# Designing a nanobody against a DjlA domain protein

The target is a co-chaperone DjlA N-terminal domain-containing protein from Planctomycetota.

Target sequence: MNQQEQIQYLANIYNLAAADTNFQVEEDYLLQEIAKGIGAGYLETRKALDLSGQSDFTVKLPHRYSEKLRCLEDMLFVALSDKKLHEMEKETILTFAKQLGVNQEQMDIIRKETKERLKALGK

Starting nanobody, numbered sequentially along the chain: QVQLQESGGGLVQAGGSLRLSCTTSGFTPRVNIDSWFRQAPGEEREFVGEILGIDSDTRYADSVKGRFTISRDNAKNTFYLQMNSLKTEDTAVYYCARQVRIEVDGREELIGPWGQGTQVTVSS

Modelled complex:
């Protein structure tokens, strides 16, 4: 994943997972973990934040299927990481995944893996 | 599921004004398109207007331009349709939507929930 792809990837997550302007410290930490996981650094994260706030911003999924799934997993991971998040918010992310062509078997895998990631962080 | 709830519909005389509200609950993308559509009996659903992005740019159908105004209050998770100088032709069920522009493999789409609709009836 090149730098431009990393910026778009992180911006997708910012736009869908960080619904308001009030960033919690926990969510910022999780975004750092996601950035590390795709080889992105501070510069890419800052550019992604700026991109995700543009009025003409478009969510652009990666072309490779494995990267699409990773993106949806990371979106769900951030959306579910706050104990205050409503059940409706996680169902919204899962609905987006279905609309993007993720089948029920993959949805079940994503849901299970996300719960395991959250348990590992004490969530 | 994210729910959108319209309110403020009703009966009004031609020339009058009405303000519709659309309140959202649940997940709201940082940048989204908030829109109003309407459907008269026997007609297809038609675009009324939208407000988009952080800068709150607006766009309207020609049939309502100058009479209708969209605004939003992100702190209340609510956006509005102010309808002035109403005509009998404005009679319809009005729907709100909150959507994100998405591109998958070169194809651009709008994804997001719709409201259930609120009736607006303009009498002569």
């Amino acid at each position: 994943m090149n730098q431009q792809e990393q910026i778009q990837y992180l911006a997708n997550i910012y736009n869908l997972a960080a619904a308001d302007t009030n960033f919690q410290v926990e969510e910022d930490y999780l975004l750092q973990e996601i950035a590390k996981g795709i080889g992105a650094g501070y510069l890419e994260t800052r550019k992604a934040l700026d991109l995700s706030g543009q009025s003409d911003f478009t969510v652009k999924l990666p072309h490779r299927y494995s990267e699409k799934l990773r993106c949806l997993e990371d979106m769900l991971f951030v959306a579910l990481s706050d104990k205050k998040l409503h059940e409706m918010e996680k169902e919204t992310i899962l609905t987006f995944a279905k609309q993007l062509g993720v089948n029920q078997e993959q949805m079940d895998i994503i849901r299970k893996e996300t719960k395991e990631r959250l348990k590992a962080l004490g969530k | 599921q994210v729910q959108l709830q319209e309110s403020g519909g009703g009966l009004v005389q031609a020339g009058g004004s009405l303000r519709l509200s659309c309140t959202t609950s649940g997940f709201t993308p940082r940048v989204n398109i908030d829109s109003w559509f309407r459907q008269a009996p026997g007609e297809e659903r038609e675009f009324v207007g939208e407000i988009l992005g952080i800068d709150s740019d607006t766009r309207y159908a020609d049939s309502v331009k100058g009479r209708f105004t969209i605004s939003r209050d992100n702190a209340k998770n609510t956006f509005y349709l102010q309808m002035n100088s109403l005509k009998t032709e404005d009679t319809a069920v009005y729907y709100c939507a909150r959507q994100v522009r998405i591109e998958v493999d070169g194809r651009e789409e709008l994804i997001g929930p719709w409201g259930q609709g609120t009736q607006v009836t303009v009498s002569s």

All structures, and all verdicts on whether a mutation helps binding, are computed rather than measured.

## CDR2 and target Ser55

Is there any binding benefit from mutating the nanobody's leucine 52 to asparagine? Yes, a predicted benefit. Leucine only grazes target Ser55, whereas the asparagine amide hydrogen-bonds to its backbone, so a polar group seems to suit this loop. Binder Ile54 moves from target Gly53 to Ser55, and binder Asp55 gains a hydrogen bond to that serine. This variant becomes the running best.

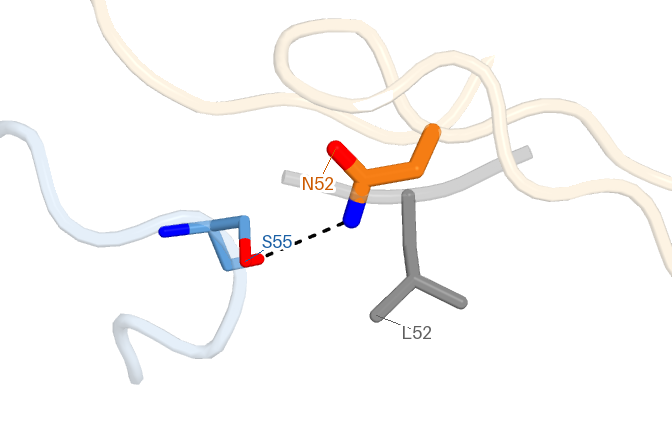
Leucine 52 to asparagine beside target Ser55, with the old side chain gray, the new one orange and the target blue. Only one of the repeated predictions is pictured each time, with dashes for its possible hydrogen bonds; the text follows the consensus of the predictions, so the two can differ.

## CDR1 and CDR3

Would proline 29 to asparagine, isoleucine 102 to methionine and glycine 112 to serine be worth keeping? No, predicted binding declines sharply. Pro29 rests on target Asn15 and Leu16, Ile102 sits against target Val59 and Phe96, and Gly112 has no steady partner. The variant cannot be placed reliably, leaving the cause open.

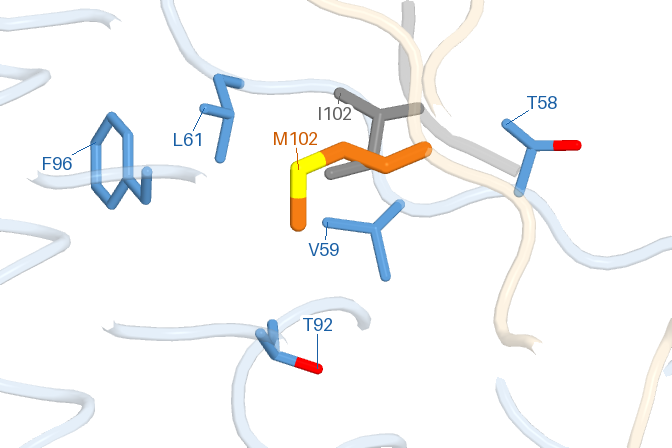
Isoleucine 102 to methionine, with target Val59, Leu61 and Phe96.

Is glycine 26 to asparagine a gain, a loss or neutral for binding? A large predicted loss. Either residue only skims the target, but binder Phe27 loses target Thr92, while binder Pro29 and Arg30 lose contacts with target Asn15. Glycine may allow a backbone shape that positions the rest of CDR1.

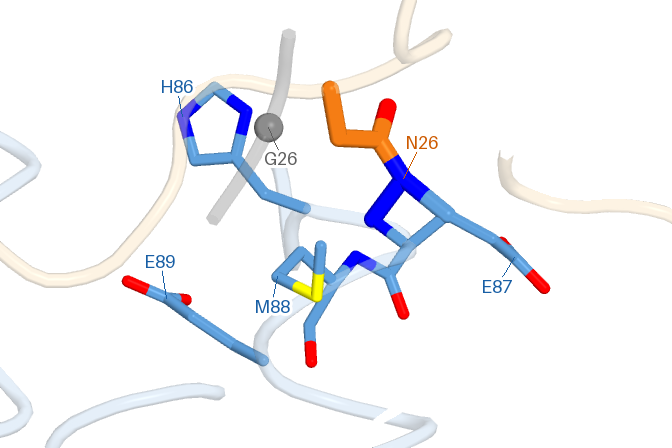
Glycine 26 to asparagine, near target His86 and Glu89.

Would arginine 30 to histidine with glutamate 109 to serine bind more weakly than the running best, or more strongly? Much more weakly, the prediction says. Arg30 hydrogen-bonds to target Ser52 and the backbones of target Asn15 and Leu49. Histidine still packs nearby but makes none of these bonds. That probably matters more than Glu109 losing its faint contact with target Gln99, though the mutations are not separated.

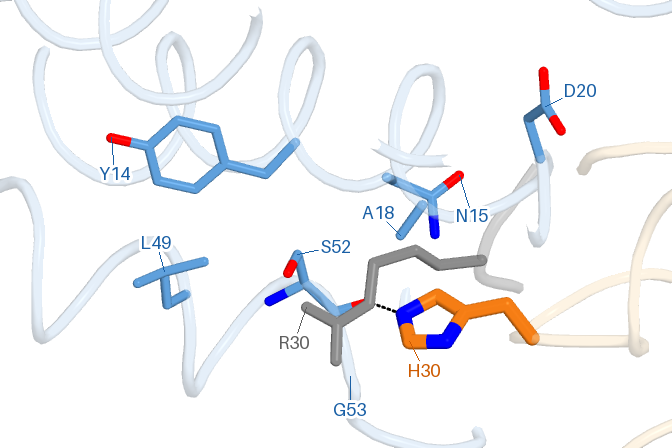
Arginine 30 to histidine, with target Asn15, Leu49 and Ser52.

Does binding benefit from valine 31 to tyrosine, glutamate 103 to histidine and isoleucine 111 to leucine? No, they are a severe predicted liability. Val31 fits against target Gly53, Ser55 and Phe57, Glu103 forms a salt bridge with target Lys60, and Ile111 meets target Phe96 and Gln99. Crowding by tyrosine or the lost charge could be responsible, but no dependable complex emerges to check.

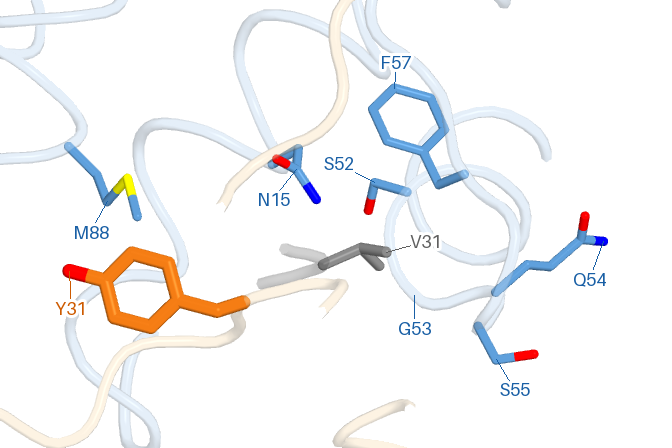
Valine 31 to tyrosine, with target Gly53, Ser55 and Phe57.

If valine 31 to alanine, valine 100 to isoleucine and isoleucine 102 to valine were adopted, would they be worth keeping? Yes, predicted binding improves. Ala31 retains target Phe57 and the backbone hydrogen bond to target Asn15. Ile100 trades target Val59 for Phe96, while Val102 keeps only Val59 of that pair. Binder Arg101 gains a hydrogen bond to the target's Ser55 backbone. A better fit may outweigh the lost salt bridges to target Lys60 and Lys68 and the lost backbone bond to target Leu61. All three mutations carry forward.

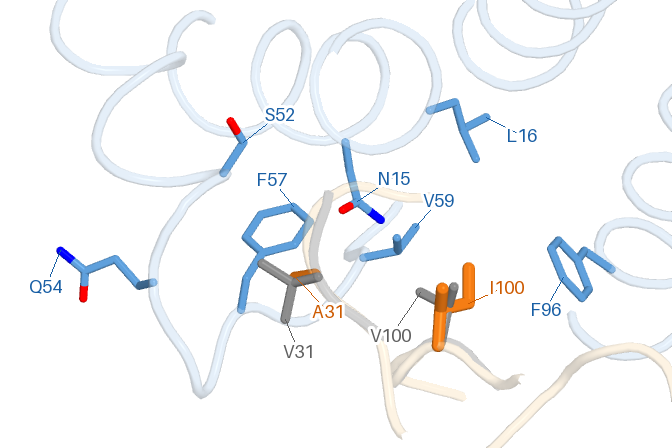
Valine 31 to alanine and valine 100 to isoleucine, with target Asn15, Phe57, Val59 and Phe96.

Do phenylalanine 27 to tyrosine, proline 29 to serine and glutamate 108 to tyrosine amount to a gain, a loss or neither? A large computed loss. Residue 27 moves from target Thr92 to Asp20 and His86, Ser29 bonds to target Asn15, and Tyr108 replaces a hydrogen bond to target Thr58 with packing. CDR3 gains contacts, but binder Arg30 stops packing against target Ser52 and Gly53, suggesting that CDR1 sits less well.

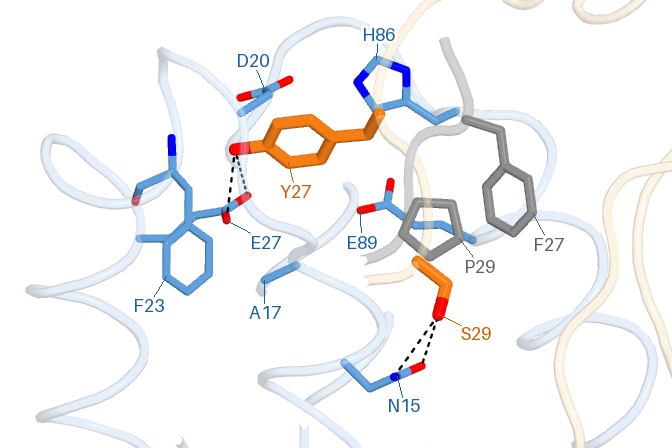
Phenylalanine 27 to tyrosine and proline 29 to serine near target Asn15, Asp20 and His86, with the old binder laid onto the new pose.

Would proline 29 to methionine, glutamate 103 to threonine and glycine 112 to lysine weaken or strengthen binding? They are expected to weaken it greatly. Glu103 pairs backbones with target Val59 and leans on target Lys60, while Pro29 and Gly112 make little or no contact. Replacing proline and glycine could reshape both loops, but the variant's placement is too uncertain to tell.

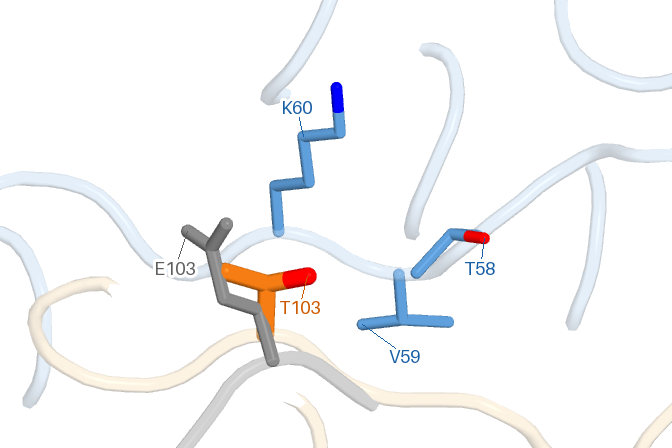
Glutamate 103 to threonine, with target Thr58, Val59 and Lys60.

Any benefit from proline 29 to serine alone? None; it is a predicted liability. Proline brushes target Asn15 and Leu16, and serine brushes target Ala19. Next door, binder Arg30 loses its backbone bond to target Asn15 and its packing against target Ser52 and Gly53. Proline's rigid ring probably helps hold its neighbor in place.

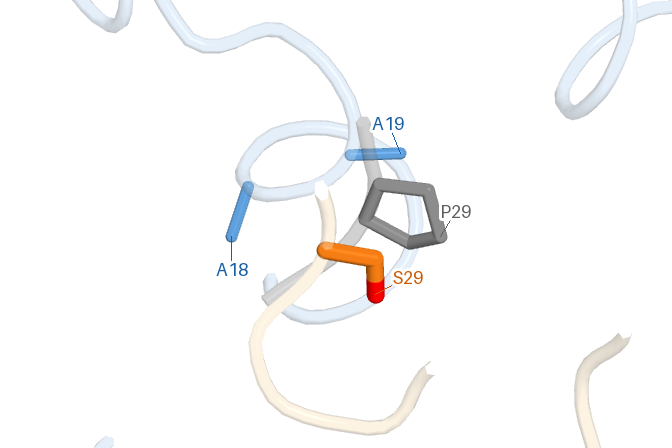
Proline 29 to serine near target Ala18 and Ala19, with the old binder laid onto the new pose.

Are alanine 31 to leucine, aspartate 55 to arginine and arginine 101 to tyrosine worth adopting? No, modelled binding falls steeply. Ala31 sits against target Phe57, and binder Asp55 and Arg101 both hydrogen-bond to target Ser55. Extra bulk and altered polar groups may spoil that fit, although there is no reliable structure to confirm it.

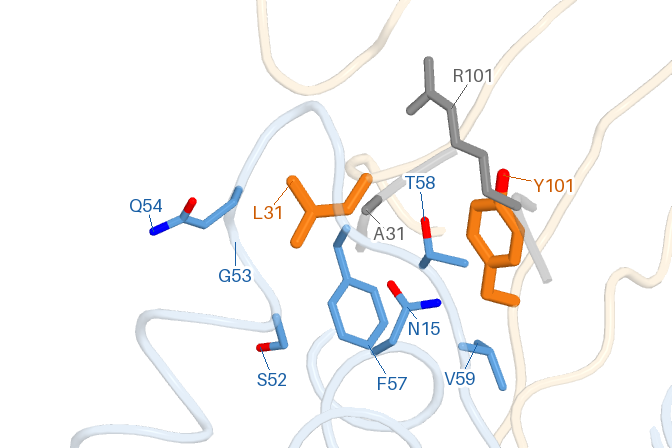
Alanine 31 to leucine and arginine 101 to tyrosine near target Phe57, Thr58 and Val59, with the variant laid onto the earlier pose.

Is threonine 28 to arginine with proline 113 to tyrosine a gain, a loss or neutral? A heavy predicted loss. Both original residues touch only lightly, whereas Arg28 bonds to the backbones of target Asn15 and Ala18, and Tyr113 to target Thr92. However, the nanobody shifts, and its Arg30 loses hydrogen bonds to target Asn15 and Ser52. The new contacts apparently cannot repay that cost.

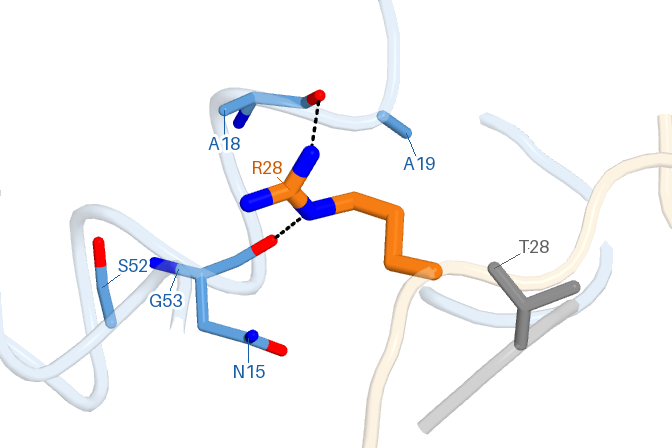
Threonine 28 to arginine near target Asn15 and Ala18, with the old binder laid onto the new pose.

## Contacts across the three CDRs

Would isoleucine 54 to valine with isoleucine 111 to valine bind more weakly or more strongly? More strongly, by prediction. Val54 keeps target Gln54 and Ser55 but releases Gly53, and residue 111 moves from target Phe96 to Glu91. Smaller branched side chains may settle more easily, though the contacts do not clearly explain the gain. Both join the running best.

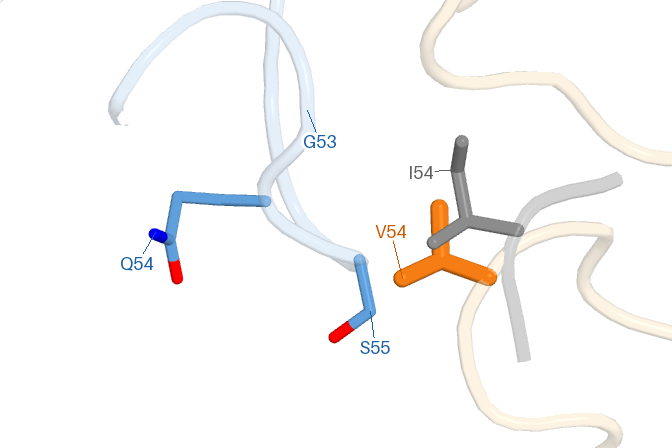
Isoleucine 54 to valine, with target Gly53, Gln54 and Ser55.

Is anything gained from arginine 30 to tyrosine, arginine 98 to threonine and glycine 112 to asparagine? No, the set is a major predicted liability. Tyrosine is unlikely to reproduce Arg30's bonds to target Leu49 and Ser52. Arg98 only grazes target Met88, but the Gly112 backbone now bonds to target Glu91 and could also be disturbed. Without a trustworthy pose, these remain guesses.

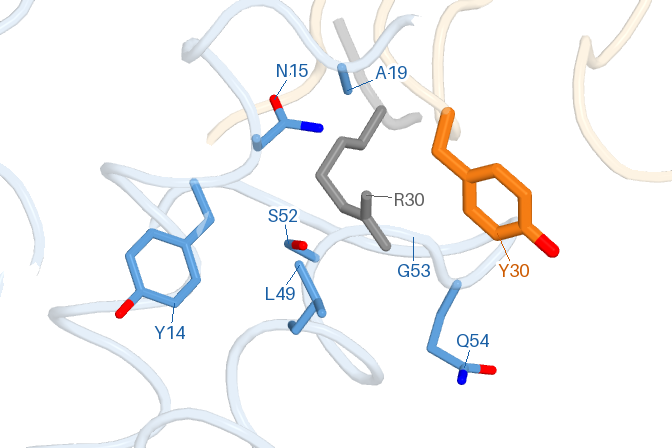
Arginine 30 to tyrosine near target Asn15, Leu49 and Ser52, with the variant laid onto the earlier pose.

Would arginine 30 to leucine alone be worth keeping? No, predicted binding declines. Leucine preserves the backbone bond to target Asn15 and lies against target Ala18 and Ser52, but the hydrogen bonds to target Leu49 and Ser52 disappear. This isolated mutation suggests that arginine's long reach and polar tip supply something packing cannot.

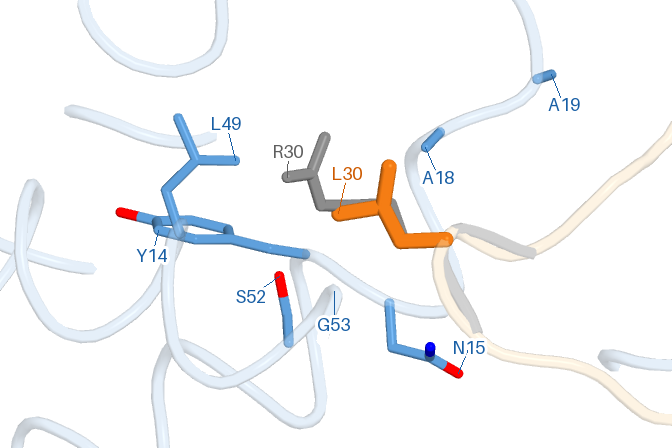
Arginine 30 to leucine, with target Ala18, Leu49 and Ser52.

Are alanine 31 to valine, aspartate 55 to glycine and valine 102 to isoleucine a gain, a loss or neutral together? A large modelled loss. Ile102 adds target Thr95 to its contacts, but Val31 loses the bond to target Asn15, and Gly55 lets go of target Ser55. Other CDR1 contacts vanish too. Val31 and Ile102 both occur in the starting design, so suspicion falls on the glycine, without proof.

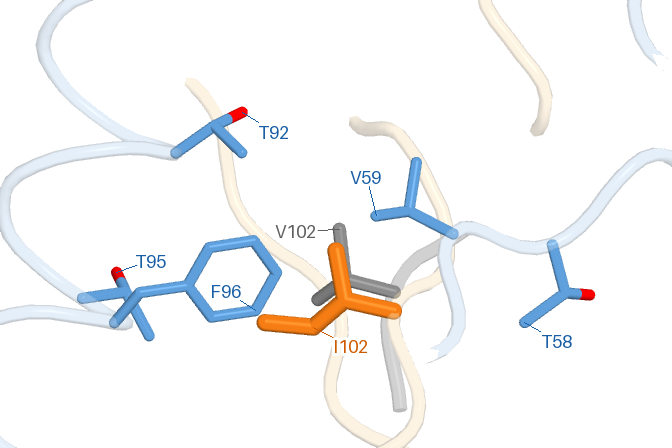
Valine 102 to isoleucine, with target Val59, Thr95 and Phe96.

Would arginine 101 to histidine, glutamate 103 to aspartate and glycine 112 to lysine make binding weaker or stronger? Far weaker, as computed. Arg101 and Glu103 both pair backbones with target Val59 while resting on target Thr58 and Lys60, respectively. Shorter side chains might loosen this stretch, and lysine might disturb Gly112's bond to target Glu91, but no convincing complex is found.

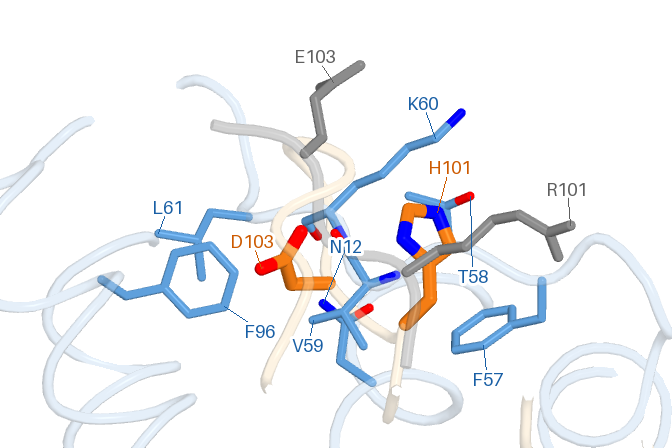
Arginine 101 to histidine and glutamate 103 to aspartate near target Thr58, Val59 and Lys60, with the variant laid onto the earlier pose.

## The flanks of CDR2 and CDR3

Any binding benefit from aspartate 57 to serine? Neither benefit nor harm is predicted. Neither side chain has a steady target partner, which probably explains the indifference. The running best keeps aspartate.

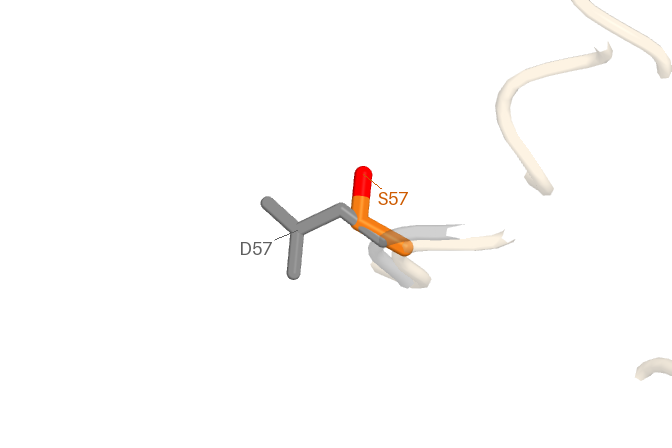
Aspartate 57 to serine, with no target residue close enough to draw.

Would valine 104 to isoleucine, glutamate 109 to tyrosine and leucine 110 to arginine be worth keeping? Yes, predicted binding improves. Val104 meets only target Gln99, whereas isoleucine also reaches the target's hydrophobic Leu61 and Phe96. Glu109 has no steady partner, but tyrosine packs against and hydrogen-bonds to target Gln99. Residue 110 has no lasting contact either way. The additions plausibly outweigh lost contacts with target Thr58 and Val59, though no single mutation can be credited. All three are kept.

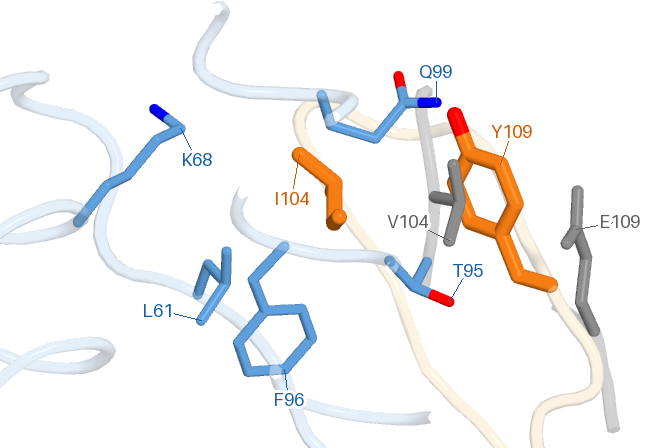
Valine 104 to isoleucine and glutamate 109 to tyrosine, with target Leu61, Phe96 and Gln99.

## The whole interface

That variant is the best overall, with a confidently modelled interface and far better predicted binding than the start.

Final sequence: QVQLQESGGGLVQAGGSLRLSCTTSGFTPRANIDSWFRQAPGEEREFVGEINGVDSDTRYADSVKGRFTISRDNAKNTFYLQMNSLKTEDTAVYYCARQIRVEIDGREYRVGPWGQGTQVTVSS

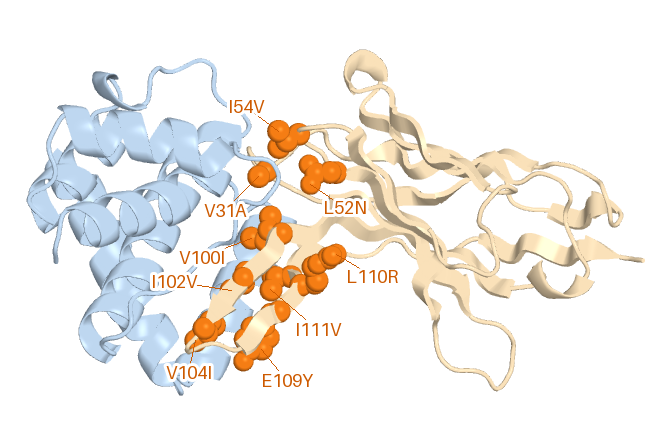
The final complex, with the target pale blue, the binder pale orange and side chains that differ from the start as orange spheres.

In CDR1, the predictions favor Arg30 bonding to target Asn15, Leu49 and Ser52, with Gly26 and Pro29 apparently shaping the loop. Phe27 packs broadly, and a small residue seems to suit position 31. In CDR2, they favor polar Asn52 and Asp55 around target Ser55, with compact Val54 alongside.

In CDR3, they favor backbone pairing of Arg101 and Glu103 with target Val59, and branched hydrophobic residues at 100, 102, 104 and 111 facing the surface around target Leu61, Met88, Thr92 and Phe96. Binder Tyr109 engages target Gln99, and binder Asp105 pairs with target Lys68.

The predictions argue against replacing binder Gly26, Pro29 or Arg30, and against adding contacts at the expense of CDR1's grip. Bulk at position 31 and replacements of Asp55, Arg101, Glu103 or Gly112 also look risky, though that evidence comes only from combined mutations.